Mutating a nanobody against an HTH cro/C1-type domain-containing protein

The target was an HTH cro/C1-type domain-containing protein: MRRYDYSKLRGKIKEKLGTEGIFANKIGRTQNFVSKVFNNGTYFGQEDIARSAEILGIPVNEIGIYFFTSEVHKKETLK

The starting binder was this nanobody: DVQLVESGGGLVQPGGSLRLSCAASESISGVYFLAWYRQGPGEQRELVAVISNDGSTFYADSVKGRFTISRDNAKNMVYLLMSNLRPEDTAVYYCNRVNAPPWGQGTQVTVSS

Here is the predicted structure of the unmutated complex.
């Protein structure tokens, strides 16, 4: 799978929760799982995304910018 | 879990249109996120479009303005309407829940002059 850019999500986590460890705990995951996701070693599932949005106060219509933004330098997605 | 079967692929000329269909084996009304992905020759699989359970959508930049994802929960169907197709849209297209292996067989779309 192509890689995602989580920089906006990580900023929201710091703003609302302070640490990624607290975030991992609140979504029922380990810090290692979350670290792997942020390094594109695995992916959030549907329930991970839904719980994250609820915990962080992300409206459903903004989920794409936090969870599905592709890394830059793709031919069609550069901008 | 819900099994999803893709169909509607084919050979189409550049600038053409095609609608892909995805039939679910069970109700999709409780599924938070449904998506279309694609994998071109020698490429990694990439997200194309997502539709949430409230109807909100997200598109990869490469297809934004040309593709439309929709879902019909009553019919257990997900659709991808593709317009203004380009050769680089040539791929096997997959319908699935977001980030949920395993993948189906997909449906081949070939855009060729």

The site combined a largely hydrophobic patch on the target, including Ile49, Val60, Ile63 and Phe68, with Tyr43, Phe44, Gln46 and the N-terminal Met1 and Arg2. The nanobody's CDR loops covered most of it, while its framework met the N-terminus. Numbering runs sequentially along each chain, without an antibody scheme. All structures and outcomes here were computed rather than measured, and could be mistaken. Each variant was built on the best design so far, called the template.

1. With D54L, S56L and N99Y, the complex was predicted to form far less readily. In the template, CDR2 residues Asp54 and Ser56 lay against target Val60 and Asn61, while Asn99 in CDR3 touched target Tyr43 and hydrogen-bonded to the Phe44 backbone. The variant could not be placed reliably. A bulky tyrosine may have been unable to keep that bond, although the leucines could also have been responsible.

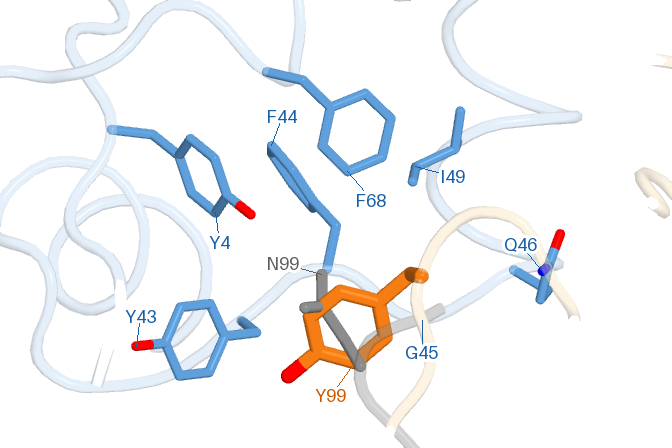
N99Y near target Tyr43 and Phe44, with the old side chain gray, the new one orange and target residues blue. Each close-up shows one of several predicted models, with close polar atoms joined by dashes; only those that persist from model to model count as bonds in the text.

2. Computationally, the binder carrying S56T and F58R bound very unfavorably compared with the template. In CDR2, Ser56 had touched target Asn61, and Phe58 had rested on target Gly64 and Phe68. No dependable complex emerged. Threonine was a modest change, so the likelier cost was putting a charge where an aromatic ring had covered nonpolar surface.

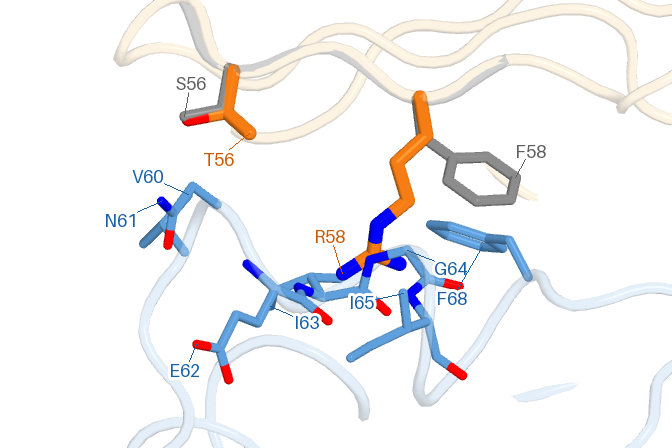
F58R and S56T laid onto the template's pose, near target Asn61, Gly64 and Phe68.

3. In the model, F33L, S52T and S56R made the binder less sticky toward the target. In CDR1, Leu33 reached target Phe68 but gave up Phe33's contact with target Ile63 and its backbone hydrogen bond to Gln46. Binder Thr52 and Arg56 both met target Val60. The nanobody shifted, however, separating its Phe58 from target Phe68 and breaking the backbone bond between its Arg45 and target Arg2. The losses apparently outweighed the gains.

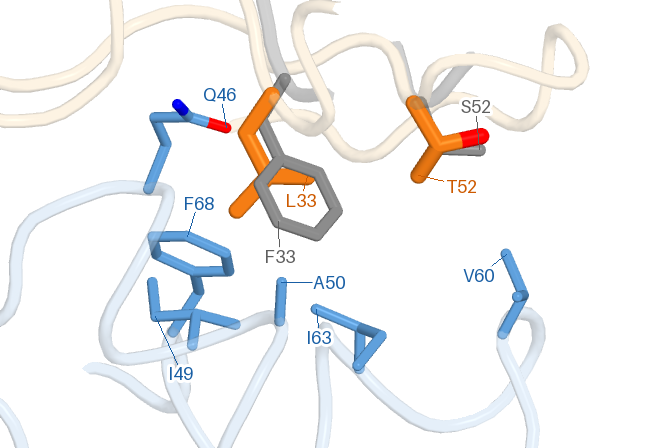
F33L and S52T with target Gln46, Ile49, Val60, Ile63 and Phe68.

4. Y32K and F33L produced much looser predicted binding than the template. Both CDR1 residues had hydrogen-bonded to target Gln46 through their backbones, with Tyr32 also covering target Ala50, and Phe33 target Ile49 and Ile63. The variant found no convincing position. Removing two neighboring rings may have stripped away too much packing.

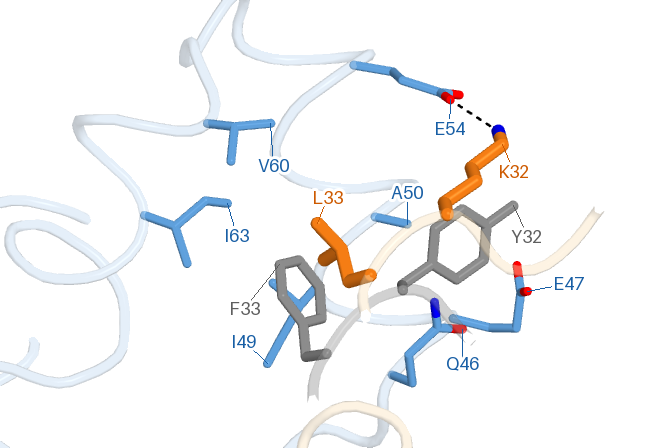
Y32K and F33L beside target Gln46, Ile49, Ala50 and Ile63.

5. After F33M, S52V and V98T, the complex was expected to form much less readily. Binder Phe33 had sat in the hydrophobic patch, Ser52 had grazed target Val60, and Val98 in CDR3 had leaned on target Phe68. The new contacts could not be assigned, but a flexible methionine and a polar threonine plausibly suited this greasy surface less well.

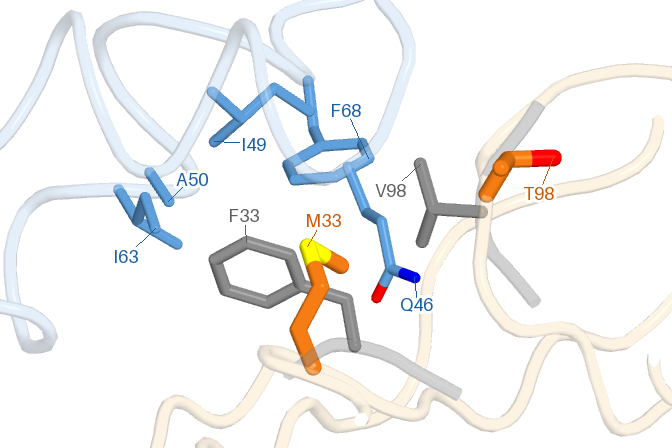
F33M and V98T near target Ile49, Ile63 and Phe68.

6. The binder carrying V31S, F33I and F58T was computed to bind far less favorably than the template. Its Val31 had only brushed target Gln46, whereas its two phenylalanines had together covered much of the hydrophobic patch. No trustworthy arrangement was found, perhaps because short, branched side chains could not fill the space those rings left.

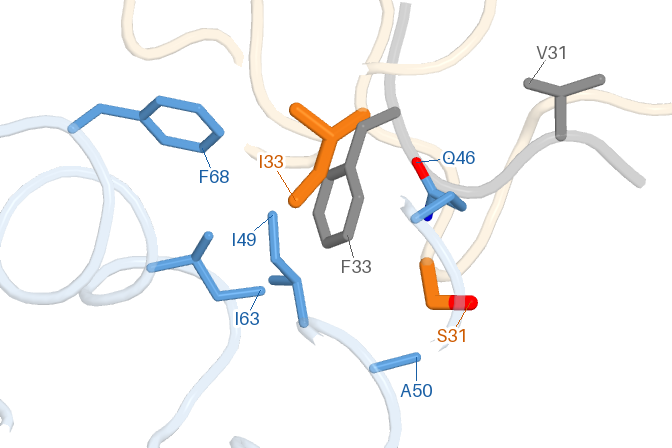
V31S and F33I with target Gln46, Ile49 and Ile63.

7. S56Y and V98I rendered the modelled binder much less sticky. Binder Ser56 had adjoined target Asn61, and Val98 had touched target Phe68. Both mutations added bulk, so crowding was possible, but without a reliable structure neither could be singled out.

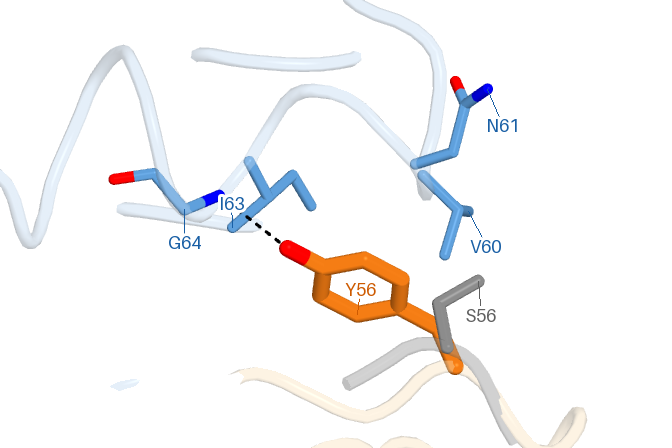
S56Y near target Val60 and Asn61.

8. V31I and Y32L produced tighter predicted binding, and this variant became the template. Binder Ile31 made no lasting contact. Leu32 stayed against target Gln46 but lacked the tyrosine's backbone hydrogen bond and its reach to target Ala50. Elsewhere, binder Phe58 picked up target Ile65. These contacts did not readily explain the gain, though they showed that position 32 could do without a ring.

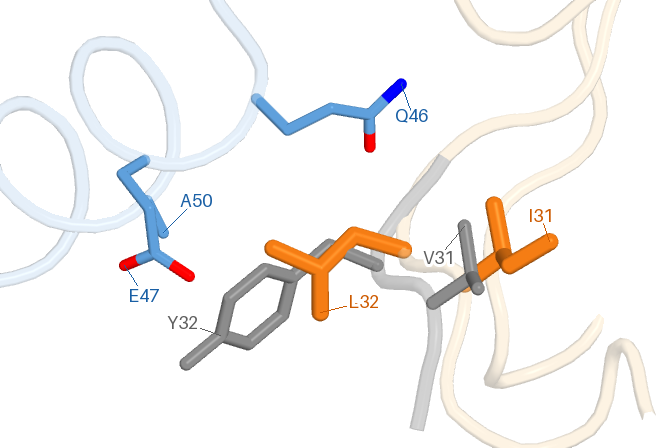
V31I and Y32L beside target Gln46, Glu47 and Ala50.

9. With S52W and N99Q, the complex was predicted to form less readily. Binder Trp52 spread over target Val60, Ile63 and Phe68, and Leu32 gained a backbone bond to target Gln46. However, binder Asp54 and Ser56 lost their packing, and Gln99 kept target Tyr43 but missed the Phe44 backbone. Glutamine's extra carbon may have misplaced the amide, although the tryptophan's effect could not be separated.

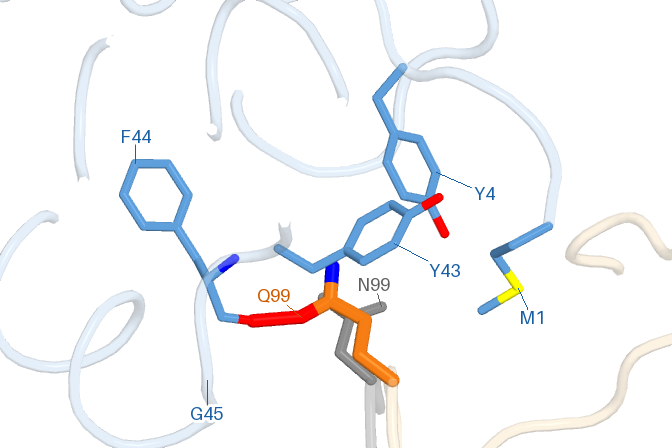
N99Q with target Tyr4, Tyr43 and Phe44.

10. Computationally, the binder carrying F33L, D54G and F58Y bound much less favorably than the template. It had no credible placement. The mutations shrank the side chain facing target Ile49 and Ile63, removed the one touching Val60, and added a hydroxyl near Gly64, Ile65 and Phe68. Poorer packing, a floppier CDR2 or a buried polar group could each have contributed.

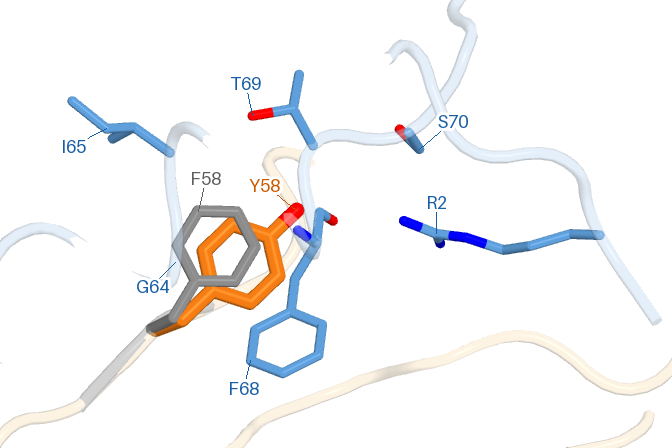
F58Y laid onto the template's pose, near target Gly64, Ile65 and Phe68.

11. In the model, S29A, S52Y and V98I made the binder stickier, and all three were carried forward. Where serine had hardly reached the target, binder Tyr52 covered target Val60, Ile63 and Phe68 and hydrogen-bonded to the Gly64 backbone, a bond tryptophan had not made. Binder Ile98 added target Gln46 to its Phe68 contact, while Ala29 stayed off the interface. Binder Phe33 also reached target Phe68, and its backbone bond to Gln46 passed to binder Leu32. Fuller coverage of the patch probably outweighed the packing lost by binder Asp54 and Ser56. Since V98I was tolerated here, S56Y became the stronger suspect in variant 7.

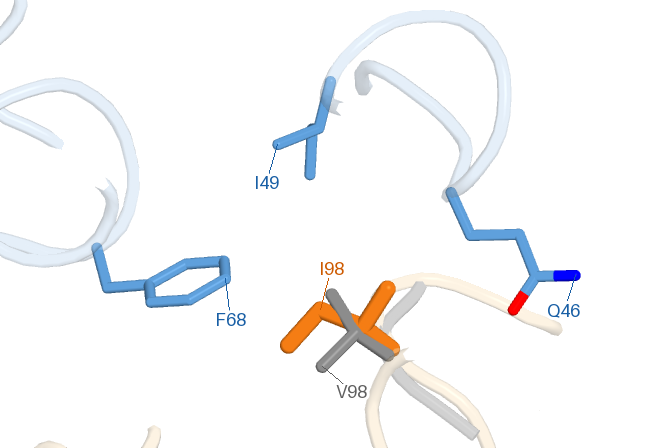
V98I with target Gln46, Ile49 and Phe68.

12. G30D and G55R produced far looser predicted binding than the new template. Neither position, in CDR1 and CDR2 respectively, held a steady contact before or after, yet binder Phe33 lost target Phe68. The effect was presumably indirect: glycine permits backbone angles that other residues resist, so one loop may have changed shape.

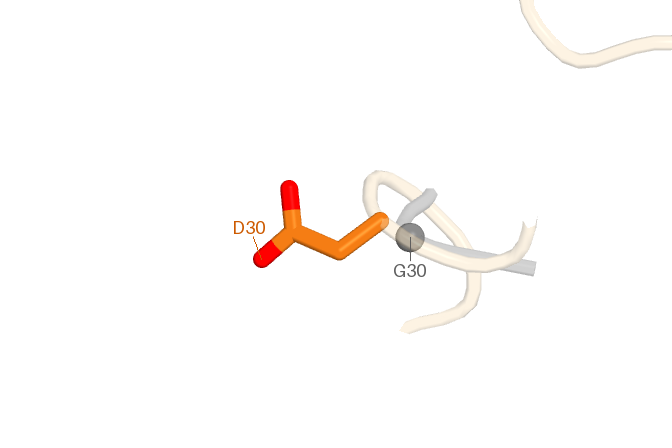
G30D, with no target residue close enough to be drawn.

13. After L32V, Y52F and D54S, the complex was expected to form far less readily. Binder Leu32 had lain against target Gln46, and Asp54 had only skimmed target Val60. The variant's position was too uncertain to interpret. Phenylalanine lacks the hydroxyl available to bond with target Gly64, which offered one explanation, but the shorter valine offered another.

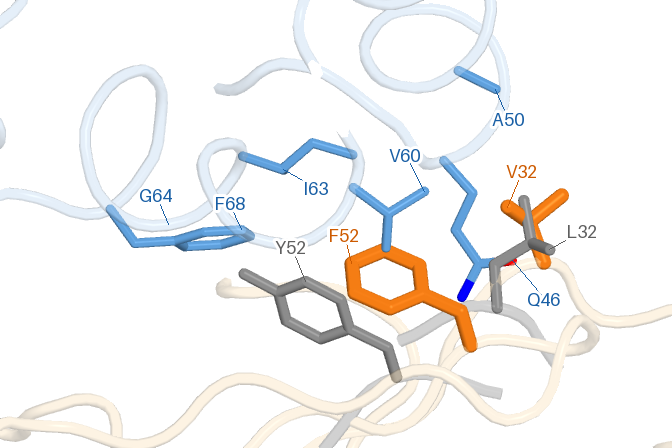
Y52F and L32V near target Gln46, Val60, Gly64 and Phe68.

14. The binder carrying G30D, D54S and P101E was computed to bind more favorably, and it became the template. Its Asp30 now grazed target Gln46, Ser54 remained at the edge of target Val60, and Glu101 in CDR3 made no persistent contact. Binder Asn99, however, gained packing against target Tyr4. Replacing the nearby proline may have let CDR3 settle differently, though no mutation was isolated. The result also pointed toward G55R as the trouble in variant 12, and away from D54S in variant 13.

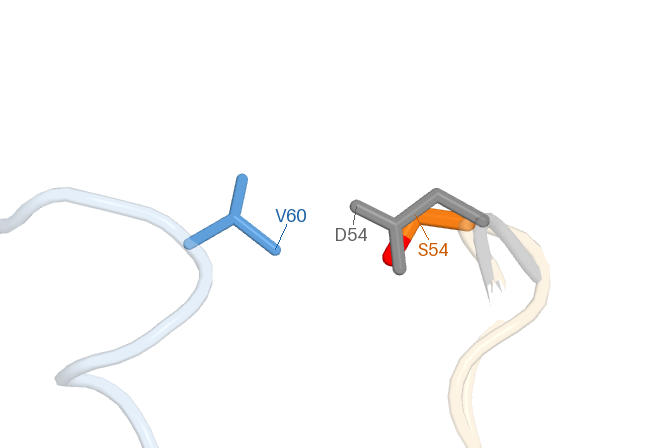
D54S beside target Val60.

15. V50I and I98P left the modelled binder far less sticky. Val50 in CDR2 and Ile98 in CDR3 had both pressed on target Phe68, and no reliable complex survived their replacement. Proline may have distorted CDR3 while removing packing, and the larger residue at position 50 may have crowded the target's ring.

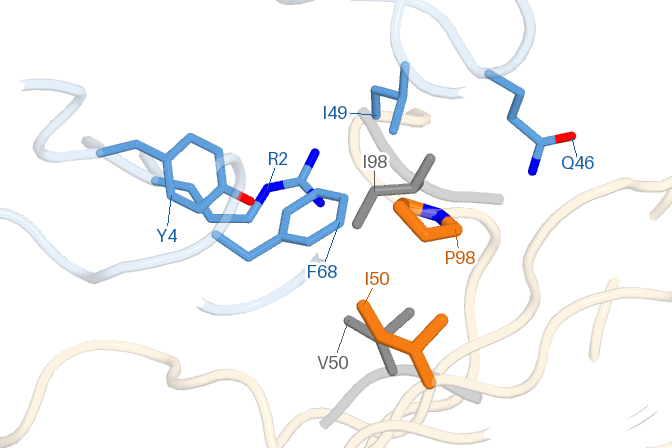
V50I and I98P with target Gln46, Ile49 and Phe68.

16. D30G, S54D and I98V, all returns to starting residues, produced much looser predicted binding. Binder Gly30 and Val98 no longer reached target Gln46, while Asp54 still just brushed target Val60. Binder Leu32 lost its packing on target Gln46, Phe33 left target Phe68, and Asn99 lost a hydrogen bond to target Tyr4. New backbone bonds from binder Phe33 and Arg97 to target Gln46, and contact between binder Trp103 and target Met1, apparently did not compensate.

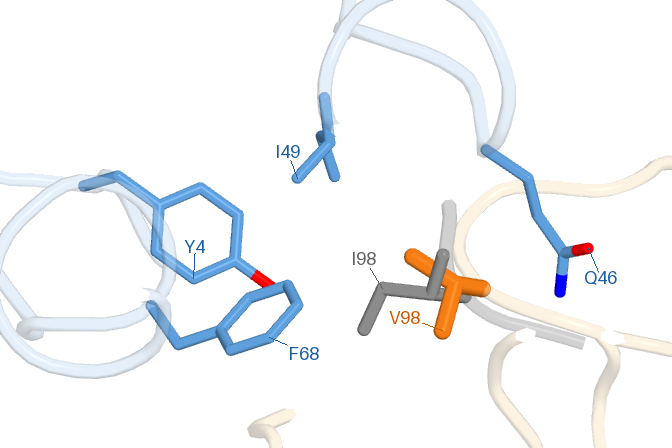
I98V with target Tyr4, Gln46, Ile49 and Phe68.

The best design overall was variant 14, predicted to bind far better than the start. It carried S29A, G30D, V31I, Y32L, S52Y, D54S, V98I and P101E.

Its sequence was: DVQLVESGGGLVQPGGSLRLSCAASESIADILFLAWYRQGPGEQRELVAVIYNSGSTFYADSVKGRFTISRDNAKNMVYLLMSNLRPEDTAVYYCNRINAEPWGQGTQVTVSS

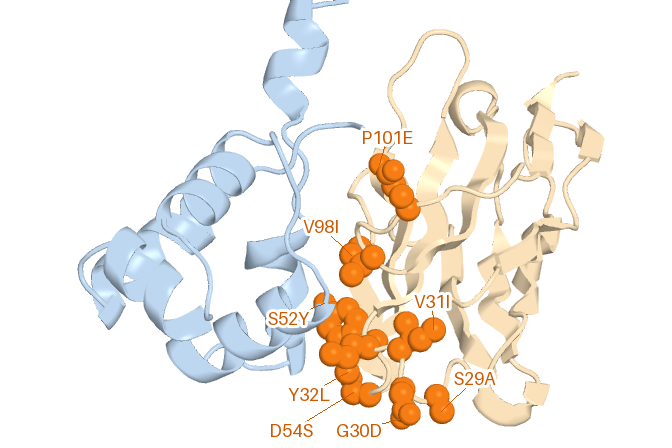
The whole final complex, with the target pale blue, the binder pale orange and side chains that differ from the start as orange spheres.

The predictions favored a binder that surrounded target Phe68 with hydrophobic side chains: aromatic Phe33, Tyr52 and Phe58, and aliphatic Leu47, Val50 and Ile98. Hydrogen bonds bordered that core, from binder Tyr52 to target Gly64, from the Leu32 backbone to target Gln46, and from Asn99 to target Tyr4 and Phe44. In the framework, Arg45 held target Arg2 through a backbone bond, and acidic Glu46 held it through a salt bridge.

The predictions disfavored every variant that replaced binder Phe33, Ser56, Phe58 or Asn99, as well as those with arginine at 55, proline at 98, or a ring without a hydroxyl at 52. Because mutations always came in groups, these cautions remained inferences. Overall, the models preferred close coverage of the hydrophobic patch, edged by polar groups able to reach the target's backbone.